# Minibinder variants against a PHP family histidinol phosphatase

Target, an alphaproteobacterial histidinol phosphatase of the PHP family (possibly a single domain): MNRTLNVVLHAHSLWSYDGHWTLAEIADFFGARGVDVVMMSEHDTGFEPASFDDYRAECASASTGKCTLVPGIEYSSPDNDIHILTWGLDHFLSEHQPVLETLQKVKSAGGVAIFAHPVRRQAYLKFEEAFVPYLDGIEVWNRKSDGVAPGKEAKSLIAKSGLSATVGVDFHHIRHYWPLTHRTNVSGDDLEQELVRAIRERRLQPMLMGRSILNAQDEISTPLSEVLEKLRRGLKRLRPGSGSKNNKKAGKR

Starting minibinder, 67 residues: LDLDEFFAALADPDNGPEKTHAFLIRNAGESFLTQLILETLFYIVFNLRDDVEASEHDKYFDERMGR

The predicted pose of the binder on its target:
């Protein structure tokens, strides 16, 4: 029957090299915060293809009555500049494949794909118009990469491409938590299939603490968050050593 | 929200981020602005230390690719 769900996108468990929590810990944590579904997105780097069925089974067994875990993979381009979030596949593709090849395989298999954190490593500069038919969204706000406000270049990319905005926690550990969710309605009991369909149909409403980040014109509008991010950047400049330490990795934050 | 309890939890070096955020959730009011400020303070306290985790994947990726 028709249900309204709160959905988190973009999270990493111990199935990722740099994840720090079990799937069960993730389900409990987000479930306690009113999240009905976490769309998991483990790194393709070092993922053993033969383990994909075990990964899917562990997502199912770690799901609780409050929070369902949907299995997914974050695929990296060969140069690591572009990441693609994917859901709805019953097998692992291959690690570090060309972006268009990955996108085509995902669509051919009936899955969905989101262009992750465009500001990270200046991935927005490598965005190709040829990707657009195979993408279901762009991650306009990635908490880990962007901090506490959306990325400006990601907003421009959404405007140019016409793709829907999504938000991502990019959870690896509790200190990456930010109350970014999506609201959507589903009518079936197979939440993986229903949420893959919702993503394909662009029916995820991006939310900050239960309030839409889209204004009445469906434009991204987060003025309080942008003020707080400006203050956060100012505080970062005041920490000891930050002015003398050259941390210039492009697309990192 | 008991602000004294929240700031005591934040100041206690034995409270990790899980315990501190649990206090935030349990004691957050209904005010959107208050909760946004508290979530931002939580973020700042637990993320000013460095961005080592952001580069950890890049190192692992490069090592796997032989770069």
């Amino acid at each position: 029957m028709n249900r309204t769900l709160n959905v988190v996108l973009h999270a990493h468990s111990l199935w990722s090299y740099d994840g720090h929590w079990t799937l069960a810990e993730i389900a409990d944590f987000f479930g306690a915060r009113g999240v009905d579904v976490v769309m998991m997105s483990e790194h393709d780097t070092g993922f053993e293809p033969a383990s994909f069925d075990d990964y899917r089974a562990e997502c199912a067994s770690a799901s609780t009555g409050k929070c369902t875990l949907v299995p997914g993979i974050e695929y990296s381009s060969p140069d690591n500049d572009i990441h693609i979030l994917t859901w709805g596949l019953d097998h692992f593709l291959s690690e570090h494949q060309p972006v268009l090849e990955t996108l085509q395989k995902v669509k051919s298999a009936g899955g969905v794909a989101i262009f992750a954190h465009p500001v990270r490593r200046q991935a927005y500069l490598k965005f190709e118009e040829a990707f657009v038919p195979y993408l279901d969204g762009i991650e306009v706000w990635n908490r880990k990469s962007d901090g506490v406000a959306p990325g400006k270049e990601a907003k421009s990319l959404i405007a140019k491409s016409g793709l829907s905005a999504t938000v991502g926690v990019d959870f690896h550990h509790i200190r990456h938590y930010w109350p970014l969710t999506h609201r959507t309605n589903v009518s079936g009991d197979d939440l993986e299939q229903e949420l893959v369909r919702a993503i394909r149909e662009r029916r995820l409403q991006p939310m900050l603490m239960g309030r839409s980040i889209l204004n009445a014109q469906d434009e991204i509008s987060t003025p309080l968050s942008e003020v707080l991010e400006k203050l956060r950047r100012g505080l970062k400049r005041l920490r000891p050593g930050s002015g003398s330490k050259n941390n210039k990795k492009a697309g990192k934050r | 929200l008991d602000l004294d309890e929240f700031f005591a939890a934040l100041a206690d070096p034995d409270n990790g981020p899980e315990k501190t955020h649990a206090f935030l959730i349990r004691n957050a009011g209904e005010s959107f602005l208050t909760q946004l400020i508290l979530e931002t303070l939580f973020y700042i306290v637990f993320n000013l230390r460095d961005d080592v985790e952001a580069s950890e994947h890049d190192k692992y990726f490069d090592e796997r690719m032989g770069r």

Binder helix 2 sits beside target R33 and I174. Helix 3 crosses a largely nonpolar surface that includes target W178, M209 and L228, and the following loop passes target R143 and R175. Helix 4 occupies a more polar area around target H43, N80 and R120.

All structures here are computed, and every statement about binding is a prediction from a modeled interface, not a measurement. Each trial is compared with the baseline, meaning the best design up to that point.

## Helix 3 and its flanks

Trial 1, E39F with V52D, is predicted to boost binding greatly. In helix 3, E39 lies against target W178 and P179; phenylalanine keeps both and also reaches Y177 and M209. In the loop, V52 has no consistent partner, whereas aspartate forms a salt bridge with target R239. A ring probably suits the nonpolar patch better than a carboxylate, but the new charge pair may matter too. Both replacements enter the baseline.

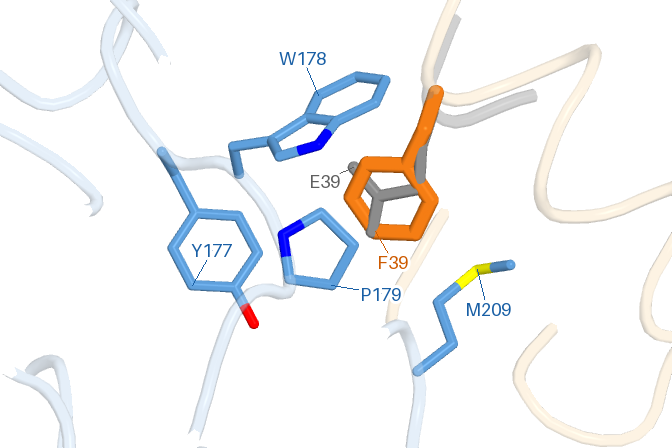
E39F beside target Y177, W178, P179 and M209, with the old side chain gray, the new one orange and target residues blue. Here and below, any dashes link polar atoms that lie close in one sampled model; a bond that most other predictions lack is treated as absent in the text.

Trial 2 combines F32N and F39I, for a large predicted loss. In the baseline, these helix 3 rings cover neighboring patches: F32 meets target L208, M209, R211 and L224, and F39 meets Y177 through P179 and M209. The variant cannot be placed reliably, so lost aromatic packing is only a plausible cause.

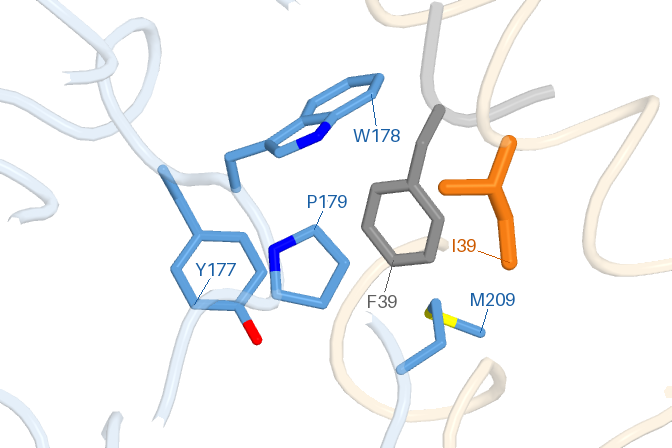
F39I with target Y177, W178, P179 and M209.

With H21I and D52Y, trial 3 is predicted to bind much worse. In helix 2, isoleucine retains the histidine's contacts with target F29 and Y177 and adds I174, but loses the hydrogen bond to R33. Tyrosine in the loop gives up the salt bridge to target R239 and only grazes R175. The added nonpolar contact apparently cannot make up for these polar links.

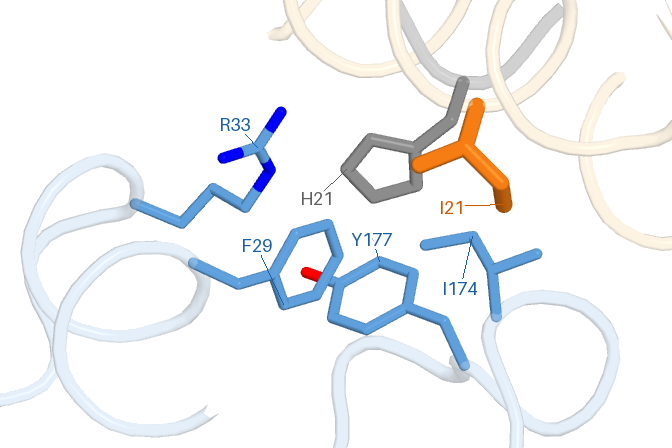
H21I among target F29, R33, I174 and Y177.

Trial 4, L36F and Y43R in helix 3, underperforms heavily in silico. L36 touches target M209, L224 and L228, while the bulkier phenylalanine keeps only L228. Y43 hydrogen-bonds to the backbone of target R143 and rests against G147, V148, W178 and R232; arginine merely brushes part of that pocket. A positive charge may be poorly suited to a site flanked by arginines.

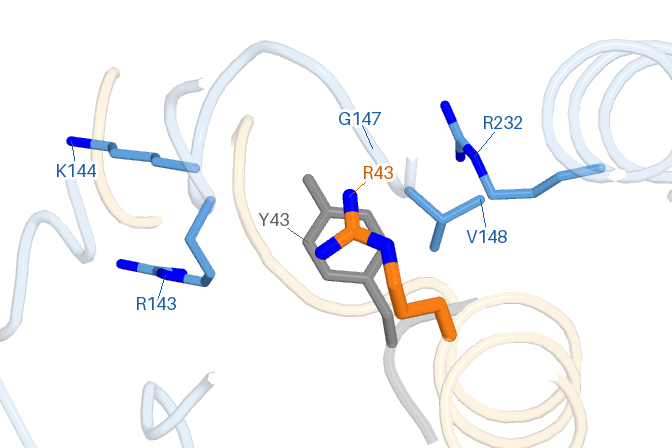
Y43R near target R143, K144, G147, V148 and R232, with the old binder overlaid on the new pose.

## The start of helix 3, the loop and helix 4

In trial 5, L33F and F61Y are predicted to impair binding severely. Baseline L33, in helix 3, contacts target L224, and F61, in helix 4, nestles among target S76, D79, N80 and H96. Both replacements add bulk and might crowd their sites, but there is no dependable model of the complex to confirm it.

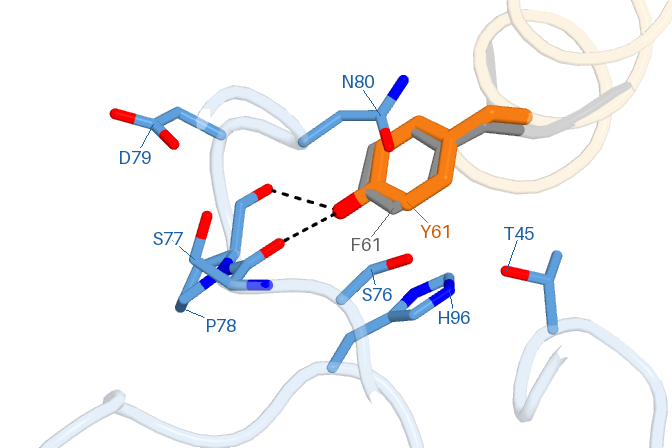
F61Y with target T45, S76, D79, N80 and H96.

Trial 6 pairs F32N with L48V and is predicted to diminish binding sharply. Of the patch that F32 covers, asparagine retains just a faint contact with target M209. In the loop, L48 lies against target R239, while valine meets R175 instead. Helix 2 also loses some packing. The small polar side chain probably leaves the F32 patch underfilled, though valine could share the blame.

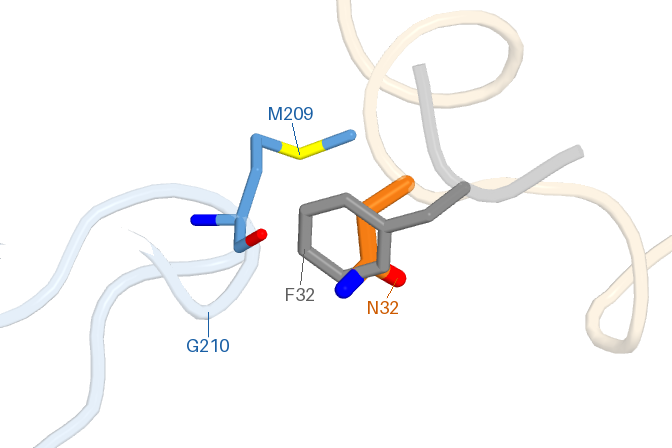
F32N by target M209 and G210, with the old binder superimposed on the new pose.

T40L and D58Y, in trial 7, bring a large predicted loss. T40 in helix 3 fits against target V148 and L228. D58 in helix 4 hydrogen-bonds to target N80 and forms salt bridges with R120 and R121. Tyrosine cannot supply that charge, which is a possible explanation, although the variant's placement is uncertain.

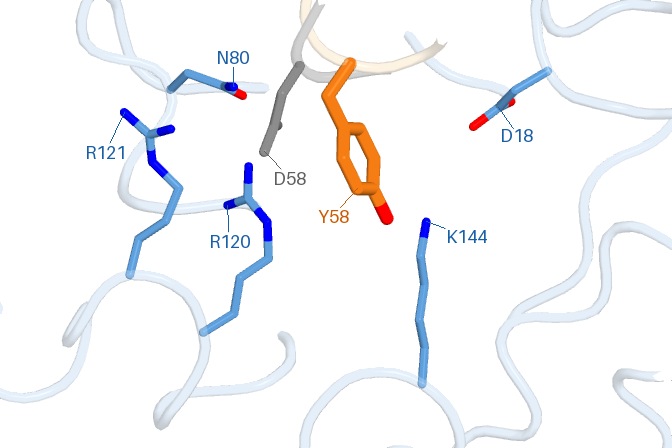
D58Y near target N80, R120 and R121, with the variant overlaid on the earlier design's pose.

Trial 8 makes the loop replacements N47L and D50L and is predicted to bind far worse. N47 hydrogen-bonds to target R143 and the backbone of R175, while D50 pairs with the charge of that same R175. No trustworthy arrangement emerges for the variant, but leucine side chains can make none of these bonds.

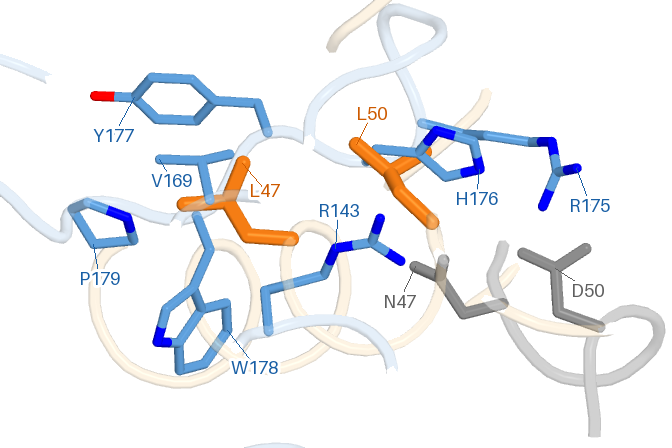
N47L and D50L near target R143, R175, H176 and W178, with the variant set on the earlier design's pose.

## The helical faces

Trial 9, H21V with R64K, strongly underperforms in silico. Valine removes the helix 2 ring that touches target F29 and Y177 and hydrogen-bonds to R33. Lysine preserves the charge with which R64, in helix 4, pairs with target E95. Without a reliable structure, the contacts cannot explain the result further.

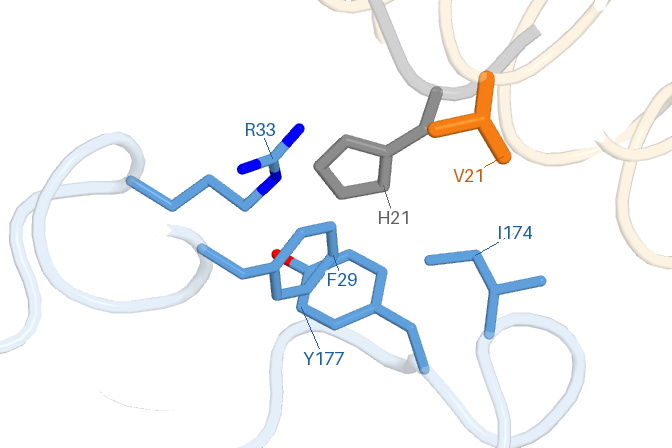
H21V alongside target F29, R33, I174 and Y177.

In trial 10, F32G and F39I are predicted to diminish binding greatly. The binder loses the rings that flank target M209, and its position on the target is unresolved. Besides leaving surface uncovered, glycine may destabilize helix 3.

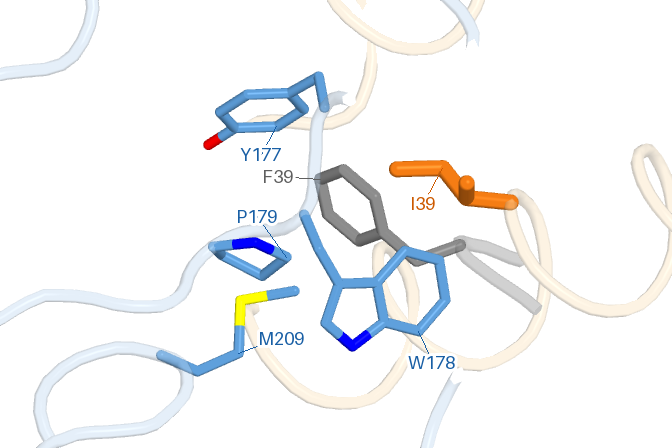
F39I against target Y177, W178, P179 and M209.

Trial 11 adds hydroxyls to helix 3 through F32Y and F46Y, and is predicted to bind worse. Y32 hydrogen-bonds to the backbone of target L208 and keeps M209 and R211, but no longer packs against L208 or L224. Y46 preserves the backbone hydrogen bond to target R175 and now leans on that residue. Binder R49 also comes close to target R175, so either charge repulsion or lost packing could contribute.

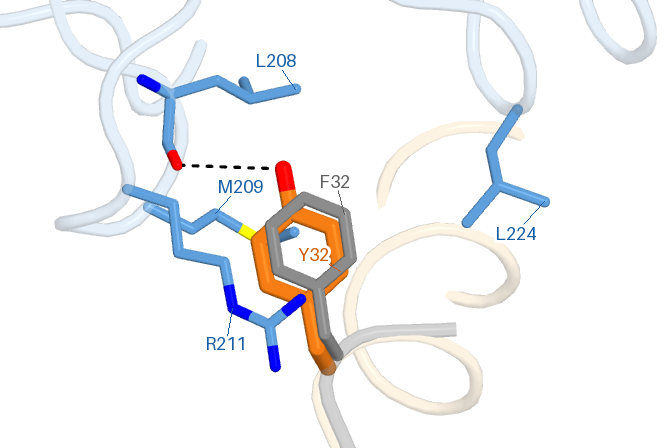
F32Y with target L208, M209, R211 and L224.

Trial 12, F61S and R64N in helix 4, gives a large predicted loss. Serine holds none of the ring's contacts with target S76, D79, N80 and H96. Asparagine drops the salt bridge to target E95 and only skims Y17. The binder shifts and its H57 leaves target H43, suggesting that one or both larger side chains help seat this helix.

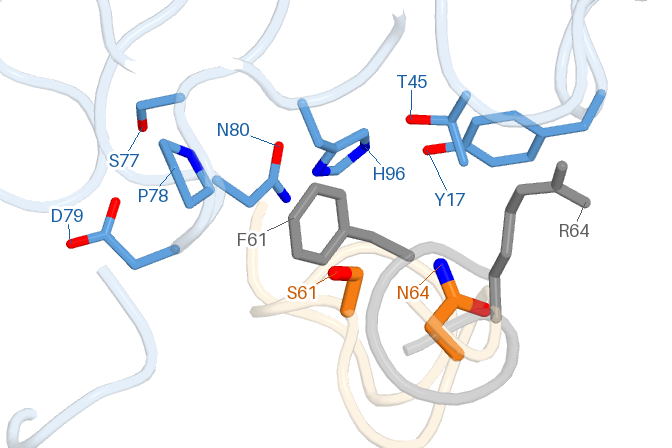
F61S and R64N near target Y17, T45, D79, N80 and H96.

F42Y and R64K, in trial 13, are predicted to impair binding. In helix 3, tyrosine stays against target R175 and adds a hydrogen bond to the backbone of I174. Lysine keeps the salt bridge to target E95 while trading contact with G46 for T45. These modest changes do not clearly account for the loss.

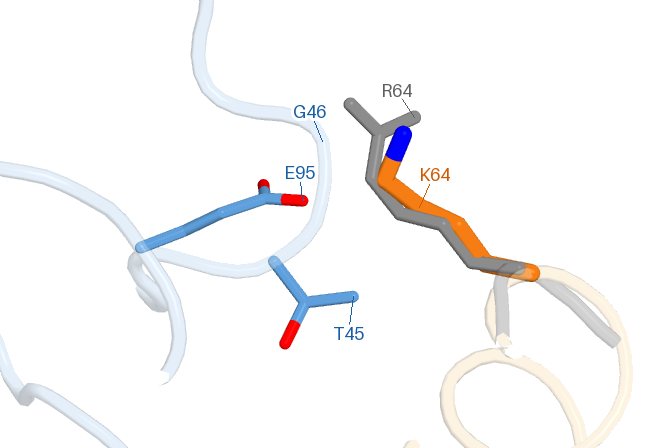
R64K beside target T45, G46 and E95.

Trial 14 introduces F46L and E56L and is predicted to bind much worse. At the end of helix 3, L46 touches target R175 but lacks the backbone hydrogen bond that F46 makes to it. In helix 4, the contact of E56 with target D18 becomes marginal with leucine. Binder Y43 and N47 also lose hydrogen bonds to the target backbone, so the disturbance seems to spread beyond the replaced residues.

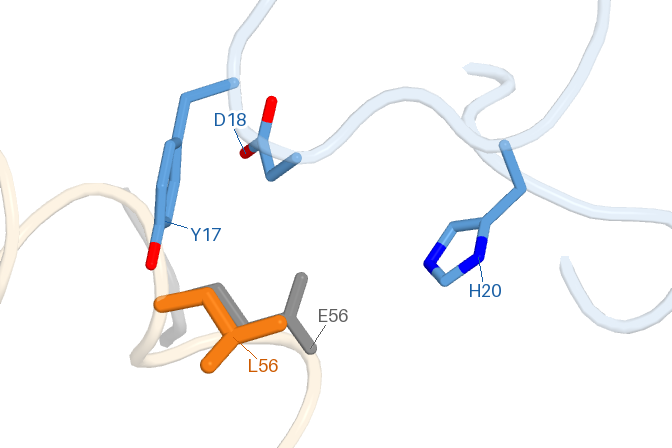
E56L with target Y17, D18 and H20.

## Charged surfaces around helix 2, the loop and helix 4

Trial 15, I25D with R49D, is predicted to improve binding. In helix 2, aspartate keeps the isoleucine's packing against target R33 and adds a salt bridge to it. In the loop, R49 has no stable partner, whereas D49 pairs with target R239. Nearby, binder L48 gains contact with target R232, and binder D51 gains a backbone hydrogen bond to target K144. Better charge matching is the likely reason, although neither replacement is tested alone. Both join the baseline.

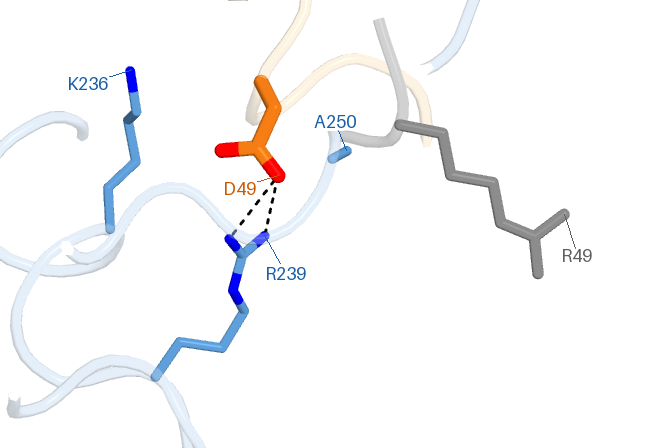
R49D near target K236, R239 and A250, with the old binder overlaid on the new pose.

Trial 16, F32Q with D51H, underperforms the new baseline in silico. Glutamine keeps contact with target R211 but loses L208 and M209. Histidine in the loop retains only target S145, giving up salt bridges to R232 and K236 and the backbone bond to K144. Removing a negative charge from beside target E229 apparently does not compensate.

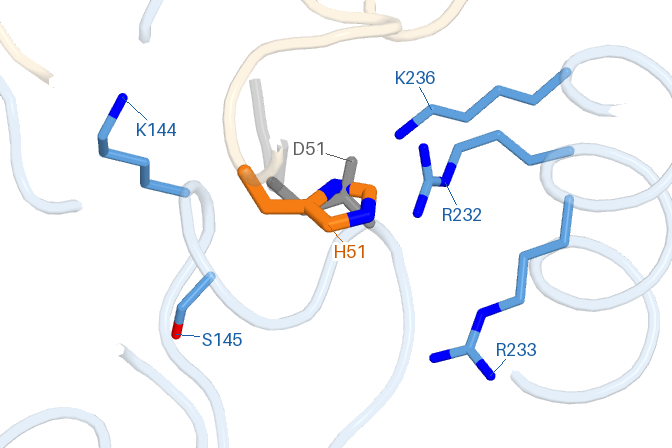
D51H among target K144, S145, R232, R233 and K236.

In trial 17, H57D and R64K in helix 4 are predicted to diminish binding. Aspartate keeps the histidine's contacts with target H43 and N80, loses T45, and adds a hydrogen bond to Y17 and a salt bridge to R120. Lysine here forms no salt bridge with target E95, and binder D50 and E53 lose backbone hydrogen bonds to target K144. Those losses may outweigh the new bonds, but the effect of H57D alone is unknown.

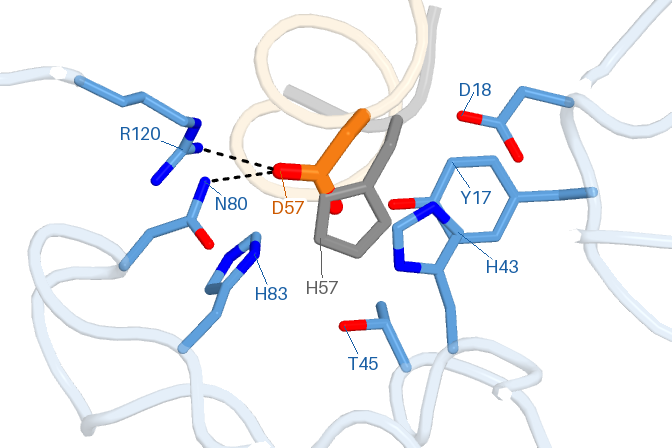
H57D with target Y17, H43, T45, N80 and R120.

## The whole interface

The best design in the series is that of trial 15. It carries I25D, E39F, R49D and V52D and is predicted to bind far better than the start.

Final sequence: LDLDEFFAALADPDNGPEKTHAFLDRNAGESFLTQLILFTLFYIVFNLDDDDEASEHDKYFDERMGR

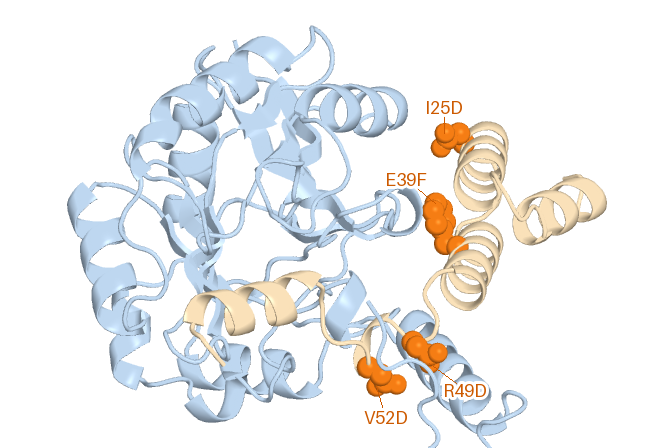
The final complex, with the target pale blue, the binder pale orange and side chains that differ from the start as orange spheres.

Because replacements come in pairs, preferences at single positions are inferences. The predictions favor a nonpolar, aromatic face on binder helix 3: F32 and F39 around target M209, L36 against target L224 and L228, and Y43 in the pocket by target R143. They also favor aspartates facing the target's basic residues, with D25 at target R33 and D49 through D52 among target R143, R175, R232, K236 and R239. Binder H21 and N47 supply hydrogen bonds, while helix 4 fares best with H57 by target N80, an acidic D58 at target R120, an aromatic F61 near target H96, and R64 paired with target E95.

The predictions argue against shrinking the binder's interface rings, swapping its bonded polar residues for hydrophobic ones, or placing arginine at position 43. Even conservative replacements, phenylalanine to tyrosine or arginine to lysine, appear only in variants predicted to bind worse.